A Nanobody Against the ArnR1-like Winged Helix Domain of a Nitrososphaeria Protein

The surface addressed here poses a mixed chemical problem. One target helix carries lysines and acids close together, so a charge that suits one neighbour may repel the next. Beside them lies a greasier patch, and a nearby loop offers backbone groups that can hydrogen-bond. A binder has to satisfy all three. The target is the ArnR1-like winged helix-turn-helix domain-containing protein from Nitrososphaeria, and the binder is a nanobody, a single antibody domain with three variable loops, CDR1 to CDR3. Each effect reported rests on how a structure prediction model scores the interface, so structures and outcomes alike are computed, not measured.

Target sequence: MAKVQNPDDNEATIPKIEDKILEILFTLSNQQTPLTSDDELRAFLTESTGSSNFDIALENLIVGGFVSRIGNDEYKITMNGIDEHSKRNNEGMLF

Starting nanobody sequence: EVKLVESGGGLVQPGGSLRLSCAASGSNIILPFMGWYRQTPGKQRDLVADIALTLSAFYGDSVKGRFTISRDNTKNTVYLQMNSLKPEDTAVYYCYGIDLSARRYWGQGTQVTVSS

Structure prediction before any mutation:
Amino acid sequence: MAKVQNPDDNEATIPKIEDKILEILFTLSNQQTPLTSDDELRAFLTESTGSSNFDIALENLIVGGFVSRIGNDEYKITMNGIDEHSKRNNEGMLF
Amino acid sequence: EVKLVESGGGLVQPGGSLRLSCAASGSNIILPFMGWYRQTPGKQRDLVADIALTLSAFYGDSVKGRFTISRDNTKNTVYLQMNSLKPEDTAVYYCYGIDLSARRYWGQGTQVTVSS
């Protein structure tokens, strides 16, 4: 196994970015806010993220069916994404 | 305009506890996310924890299991309960909030020092 490269690095891991994107889109869907671009989505991220890790995380969520691309640059959480968000959110509490 | 007012920092011995508070004051604004970053000398600012309006919380790896973030949406106030404090937790802790336009607001910071 290669040396662990940077547990103290400012970059968030892809799974943490995925979790955060789901939370952002879920929270904004409850507030009737038009989230329209990946630039706006990046502006909501609270952790330092590299462009590559953000792109990979977003694509993972789209390929997984948790996030839909609507029109040219809009993103929204899907029903499967809401379910996945609930699962990830409940990991430390119940089932 | 939103103003963030922090309180609760200080000096504590290793293994001790502190509770930070941060109240958003100003106009009646919606802050989908509120939370805490910290900055140690010689390092970049790190996410400690944040919490959504839905009360879903996110934690940095180094504090998970020891710190608990909570928020009272009726007061626009976020709290950070810090238990089992270690010298490595010594930092300036900054409250932050993000509004619906993704605009970020920062507190002025409160010092937490964990030392024998």

Residues are numbered sequentially along each chain, not by an antibody scheme. In the starting model, the nanobody's F33 packs on the target's E23, I24, T27 and F44, its D50 forms a salt bridge with K20, and its R104 hydrogen-bonds through its side chain to the backbone of A43 and L45. Each variant below is compared with the parent sequence, the best design so far.

The first variant is P32I, in CDR1. The substitution is predicted to be helpful, and it joins the parent sequence. P32 only grazes the target's T27 and F44, whereas I32 packs on I24, T27 and F44. Isoleucine probably gains by offering more greasy surface to these neighbours. The gain outweighs lost contacts elsewhere, F33 with F44 and L53 with Q31.

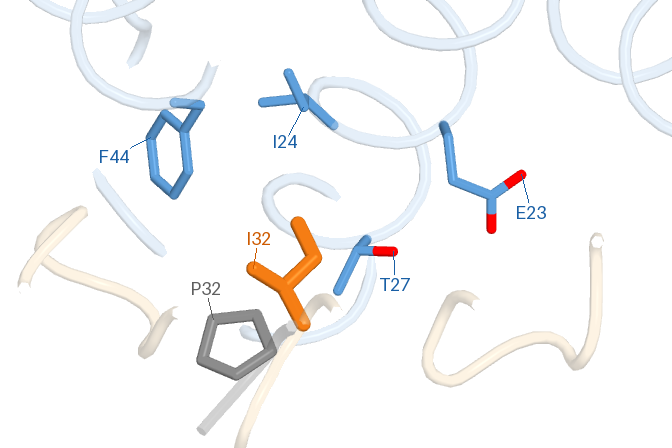
Close-up of P32I, with the old side chain in gray, the new one in orange and the target's E23, I24, T27 and F44 in blue. In every panel, a dashed line is a polar contact in that particular model; the text goes by what most predictions agree on, which may be fewer bonds.

The next variant, S56K/F58W, changes two CDR2 positions. Together the substitutions are predicted to be helpful, and both are carried forward. S56 hydrogen-bonds to the target's E23 and N89; K56 keeps N89 and adds a salt bridge with D19. F58 packs on D19 and K20, and W58 extends to K16 and E23. A positive charge beside an acid and a larger aromatic surface both plausibly contribute, but the pair doesn't show how much each does.

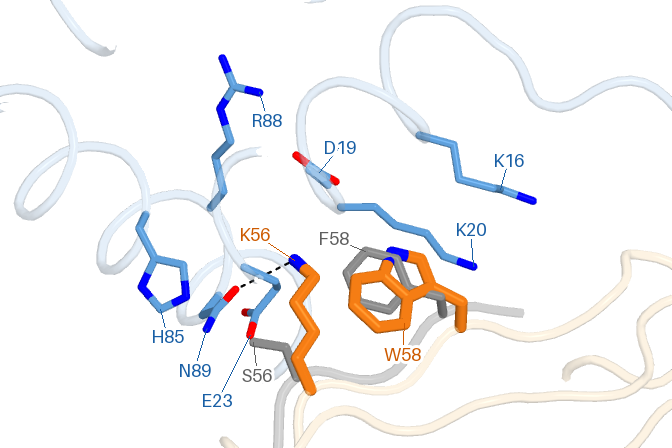
Close-up of S56K and F58W beside the target's K16, D19, K20, E23, H85, R88 and N89.

W58E/R104M pairs a CDR2 substitution with one in CDR3. It is predicted to be very harmful, so the parent sequence stands. In the parent, W58 packs on the target's K16, D19, K20 and E23, and R104 hydrogen-bonds to the backbone of A43 and L45. For the variant, the model settles on no reliable arrangement. The loss of an aromatic surface and of a positive charge may both matter, though their shares can't be separated.

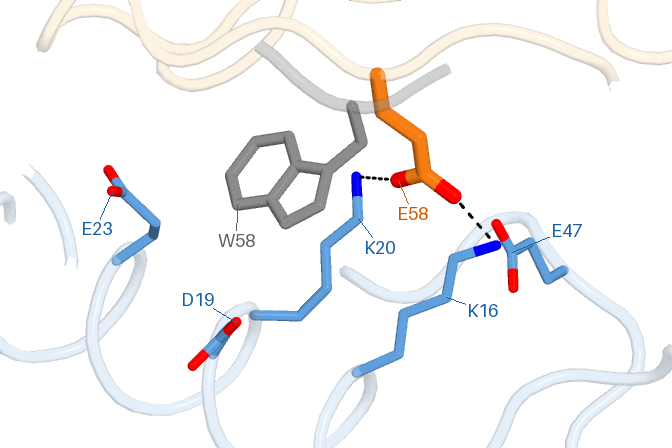
Close-up of W58E beside the target's K16, D19, K20, E23 and E47.

F33I exchanges an aromatic side chain for an aliphatic one in CDR1. The prediction is harmful, and the substitution is dropped. F33 packs on the target's E23 and I24, but I33 holds no lasting contact. Isoleucine probably lacks the broad aromatic surface that serves here. Small gains nearby, including a hydrogen bond from W58 to D19, don't make up for it.

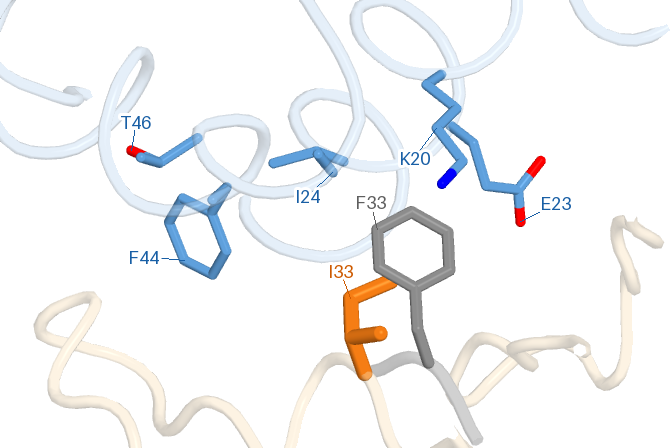
Close-up of F33I beside the target's K20, E23, I24, F44 and T46.

D99N removes a negative charge in CDR3. It is predicted to be harmless, with no real change, and the parent sequence is kept. Both D99 and N99 come only marginally near the target's F44. With so little contact, the charge probably has little to act on.

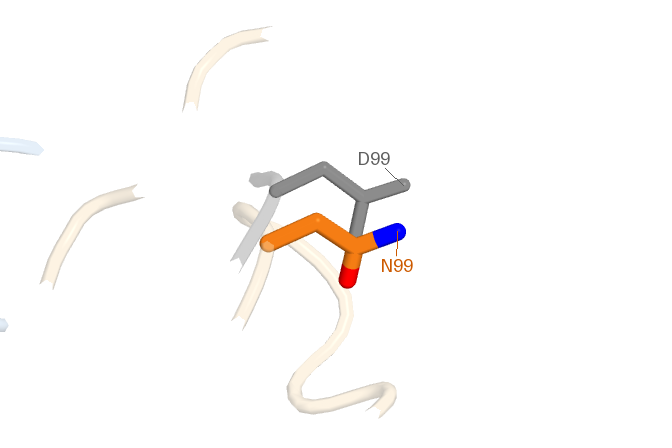
Close-up of D99N, where no target residue lies close enough to be drawn.

L53F enlarges a greasy side chain in CDR2. This too is predicted to be harmless, neither gaining nor losing noticeably, and it isn't carried forward. L53 has only a slight contact with the target's T27, and F53 has no stable one. The extra aromatic bulk apparently finds nothing to pack against.

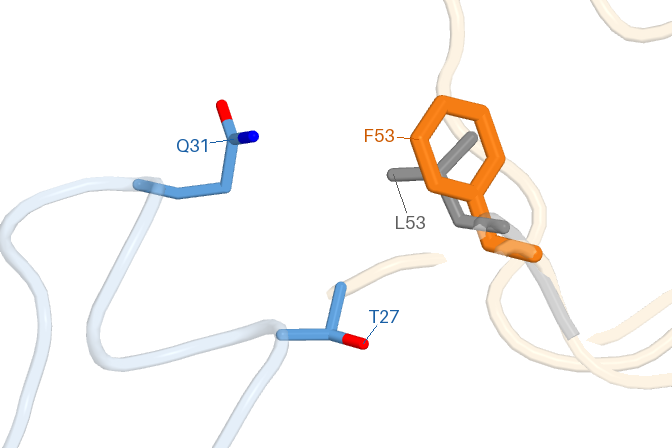
Close-up of L53F beside the target's T27 and Q31.

I32F/D50E combines a CDR1 substitution with a CDR2 one. The pair is predicted to be very harmful, leaving the parent sequence unchanged. I32 packs on the target's I24, T27 and F44, while D50 forms a salt bridge with K20. No trustworthy arrangement emerges for the variant. Either added ring bulk at 32 or the longer acid at 50 could be at fault, and this test can't say which.

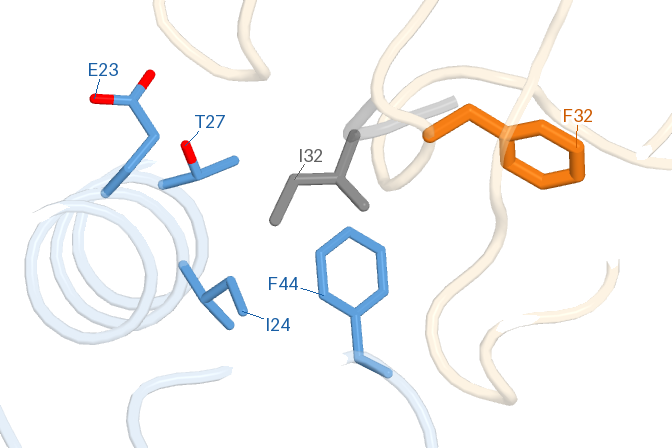
Close-up of I32F beside the target's E23, I24, T27 and F44.

F33N places a short polar side chain in CDR1. It is predicted to be very harmful, a larger setback than F33I, and is set aside. The parent's F33 packs on the target's E23 and I24, and the model can't place the variant with confidence. Asparagine probably fails because it supplies neither the size nor the greasy surface of phenylalanine.

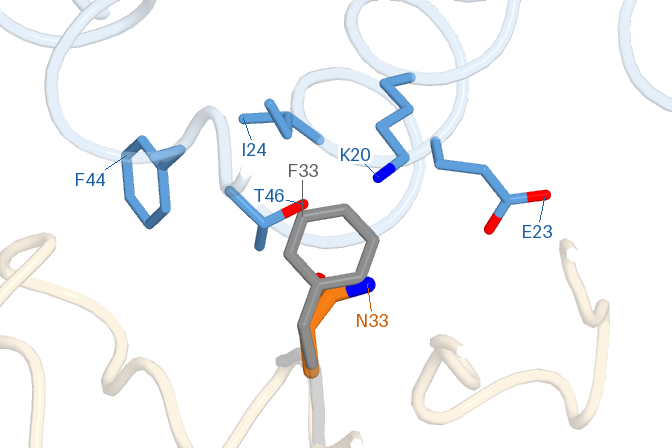
Close-up of F33N, laid onto the earlier design's pose, beside the target's K20, E23, I24, F44 and T46.

D99V swaps the CDR3 acid for a greasy residue. The outcome is predicted to be harmless, with no clear difference, and the parent sequence stays. V99, like D99, makes only slight contact with the target's F44. Greasy character probably earns little at a position so far out of the interface.

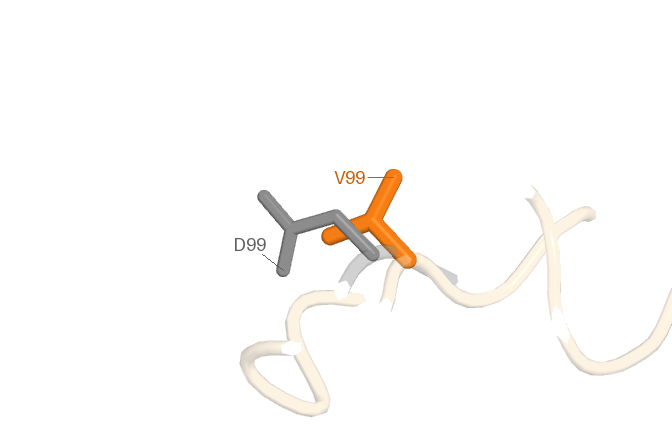
Close-up of D99V, where no target residue lies close enough to be drawn.

I32L rearranges the branching of an aliphatic side chain in CDR1. It is predicted to be harmless, about level with the parent sequence, which is retained. L32 packs on the same target residues as I32, namely I24, T27 and F44, although W58 loses its packing on K16. The two side chains are alike in size and greasiness, which probably explains the tie.

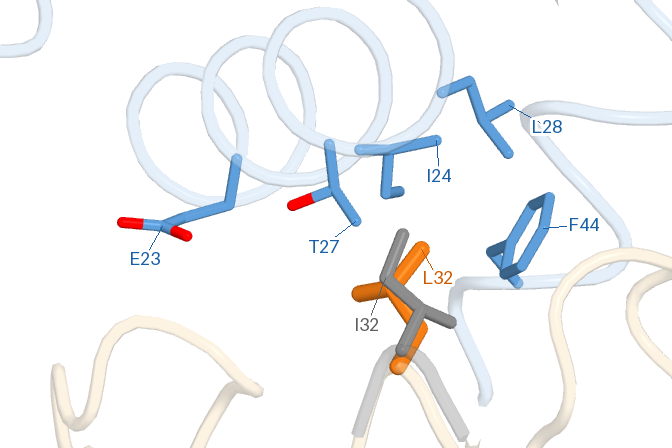
Close-up of I32L beside the target's E23, I24, T27, L28 and F44.

I98V trims a greasy CDR3 side chain slightly. The substitution is predicted to be harmless, and the parent sequence continues without it. I98 packs on the target's F44 and T46; V98 keeps F44 but loses T46. The contact with F44 is probably the more important of the two.

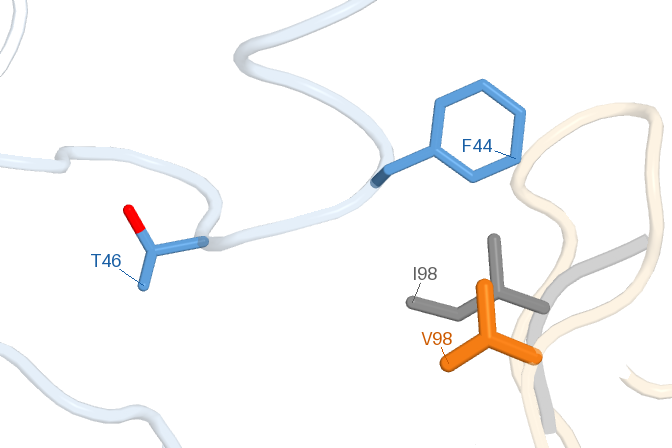
Close-up of I98V beside the target's F44 and T46.

L100E replaces a greasy CDR3 residue with an acid. This is predicted to be harmful, and the substitution is rejected. L100 packs on the target's Q31, while E100 has only faint contact with L28, Q31 and F44. A charged side chain is probably a poor partner for L28 and F44. In the same model, F33 gains F44 but I32 loses I24.

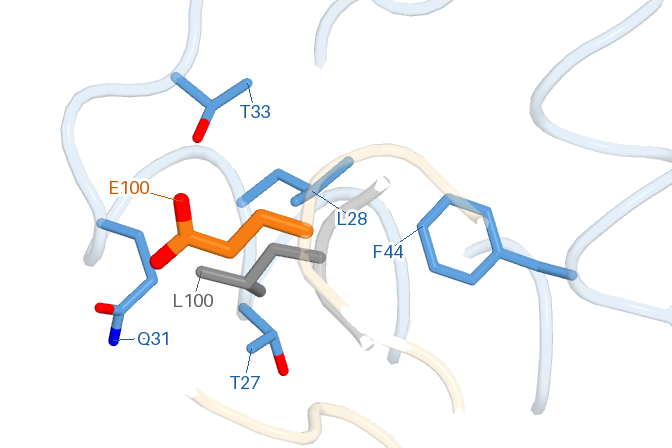
Close-up of L100E beside the target's T27, L28, Q31, T33 and F44.

I32H brings a polar ring into CDR1. It is predicted to be very harmful, and the parent sequence remains. The contacts alone don't explain this: H32 packs on the target's I24, T27 and F44, just as I32 does, and adds a hydrogen bond to T27. One plausible cost is burying a polar ring among greasy neighbours.

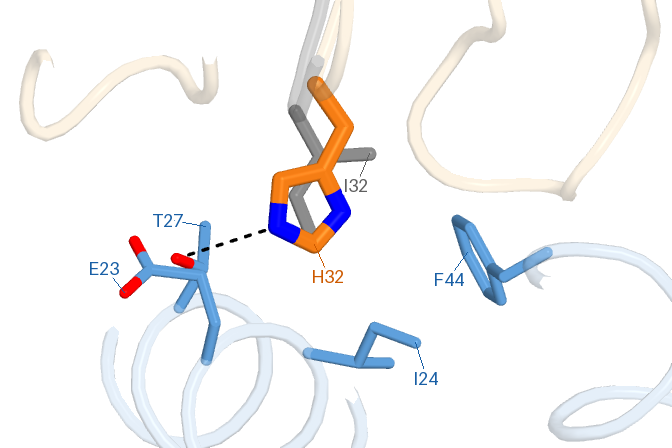
Close-up of I32H beside the target's E23, I24, T27 and F44.

I32M/Y96E alters CDR1 and CDR3 together. The combination is predicted to be very harmful and goes no further. I32 packs on the target's I24, T27 and F44, and Y96 packs on T46. The variant yields no dependable arrangement. Putting an acid in place of an aromatic at 96 is a likely problem, but methionine at 32 was never tested alone.

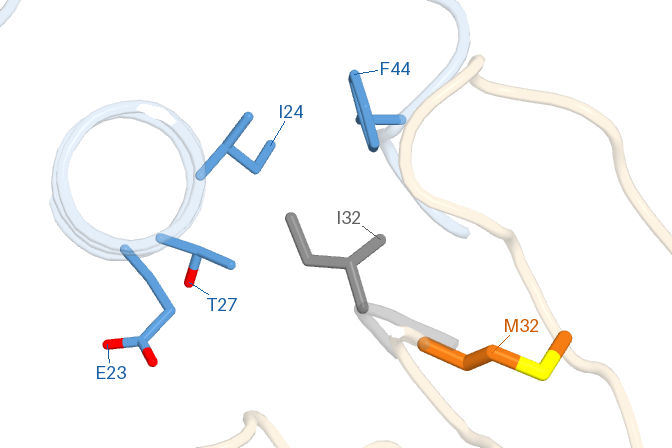
Close-up of I32M beside the target's E23, I24, T27 and F44.

D99I puts a larger aliphatic side chain at the same CDR3 position as D99N and D99V. It is predicted to be harmless, with no meaningful change, and isn't adopted. I99 still has only a marginal contact with the target's F44. Added size seems to matter as little here as charge does.

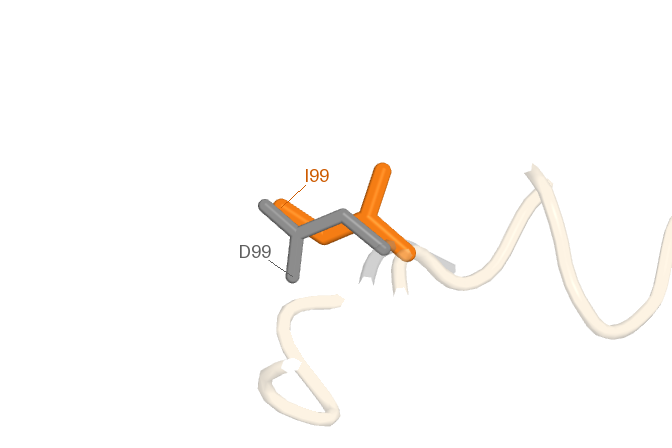
Close-up of D99I, where no target residue lies close enough to be drawn.

L100M/R104F makes two CDR3 substitutions. They are predicted to be harmful together, and neither is kept. M100 retains the packing on the target's Q31 and adds L28. F104 packs on T46 but gives up R104's hydrogen bonds to the backbone of A43 and L45. That loss of polar contacts is a reasonable suspect, though the pair doesn't prove it.

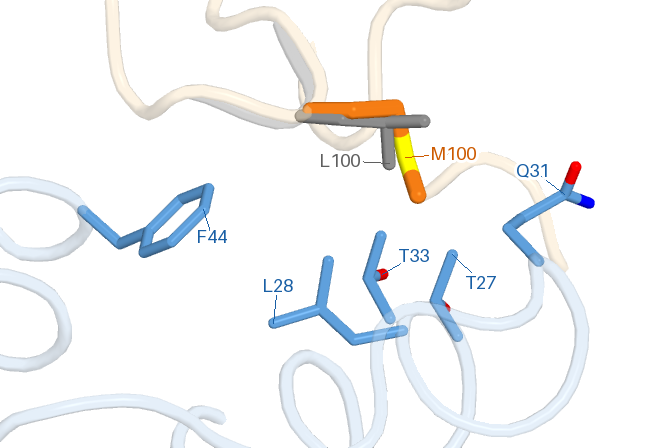
Close-up of L100M beside the target's T27, L28, Q31, T33 and F44.

R104K keeps the positive charge in CDR3 but changes its carrier. It is predicted to be very helpful, and the substitution enters the parent sequence. R104 hydrogen-bonds to the backbone of the target's A43 and L45; K104 keeps A43, loses L45 and packs on T46. Elsewhere, the backbone of R45 hydrogen-bonds to N10, and D50 gains a salt bridge with K16 while coming near the like-charged E47. Lysine may simply suit this spot better in size, but the contacts don't fully account for so large a gain.

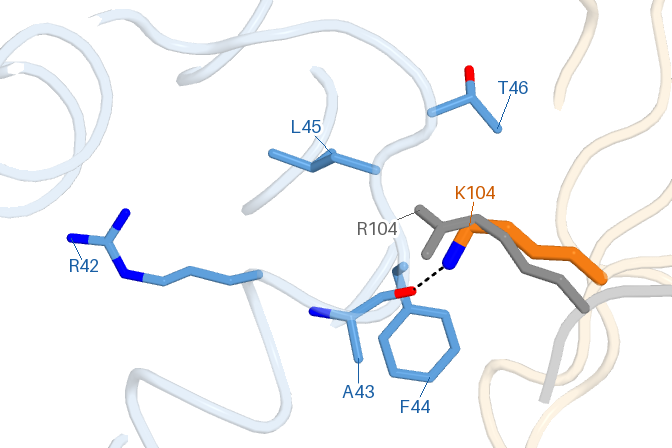
Close-up of R104K beside the target's R42, A43, F44, L45 and T46.

I32W installs a large aromatic side chain in CDR1. It is predicted to be very harmful, and the parent sequence stands. I32 packs on the target's I24, T27 and F44, whereas the model finds no convincing arrangement for the variant. Tryptophan is probably too bulky for the space that isoleucine and leucine fill.

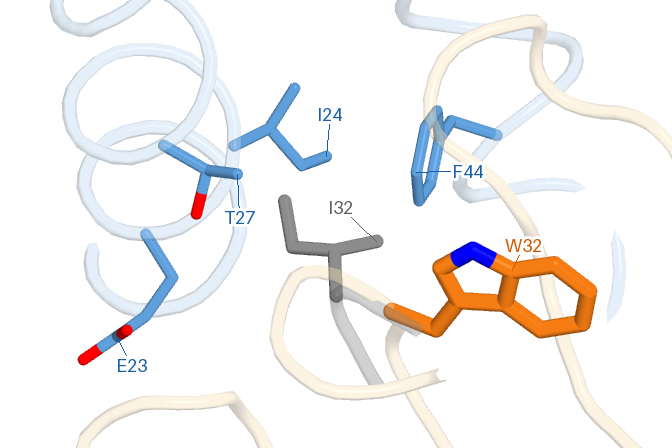
Close-up of I32W beside the target's E23, I24, T27 and F44.

I30T makes another CDR1 position smaller and more polar. It is predicted to be harmless, about equal to the parent sequence, and isn't taken up. I30 has only a slight contact with the target's Q31, and T30 has no lasting one. Little was at stake here, which probably explains the result.

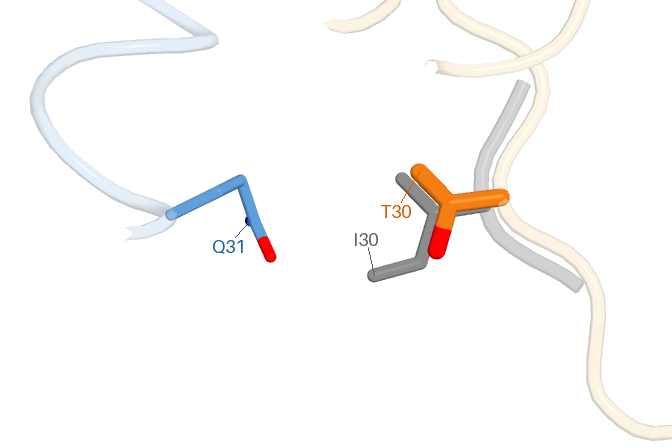
Close-up of I30T beside the target's Q31.

The overall best design is therefore the parent sequence completed by R104K, which carries P32I, S56K, F58W and R104K. It is predicted to be far better than the starting nanobody, and its modelled interface is confident.

Final nanobody sequence: EVKLVESGGGLVQPGGSLRLSCAASGSNIILIFMGWYRQTPGKQRDLVADIALTLKAWYGDSVKGRFTISRDNTKNTVYLQMNSLKPEDTAVYYCYGIDLSARKYWGQGTQVTVSS

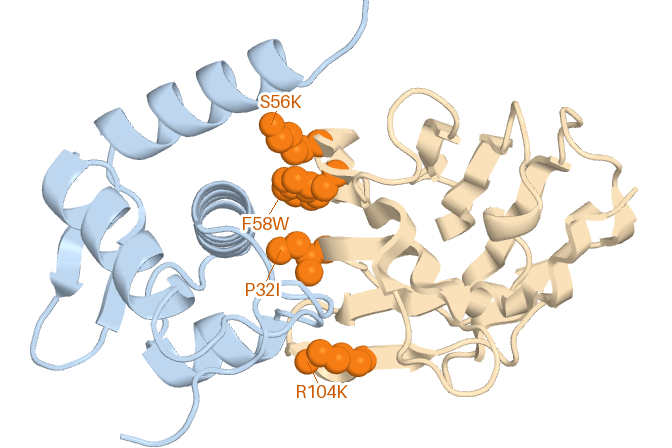
The whole final complex, with the target in pale blue, the nanobody in pale orange and the side chains changed from the start as orange spheres.

Taken together, the predictions favor a binder that matches each part of this target with a different chemistry. Against I24, T27 and F44, position 32 wants a mid-sized aliphatic side chain: isoleucine and leucine serve equally, while histidine and tryptophan are very harmful. Phenylalanine and methionine there failed only alongside other substitutions, so they remain in doubt. Position 33 wants phenylalanine, facing K20, E23 and I24 in the final model, since both isoleucine and asparagine do worse.

Along the charged helix, lysine at 56 and tryptophan at 58 are favored as a pair, pairing with D19 and covering K16, D19, K20 and E23. Glutamate at 58 is best avoided, although it was tested only with R104M. D50 makes salt bridges with K16 and K20 and is worth keeping, as is Y96 on T46, but the evidence at both comes from combined substitutions.

Near the loop, position 104 wants a positive side chain that reaches the backbone of A43, with lysine favored over arginine. Methionine and phenylalanine there appeared only in harmful pairs. Position 100 should stay greasy rather than acidic, and position 98 accepts isoleucine or valine. Positions 30, 53 and 99 tolerated every substitution tried, so they offer little to gain and some freedom to vary.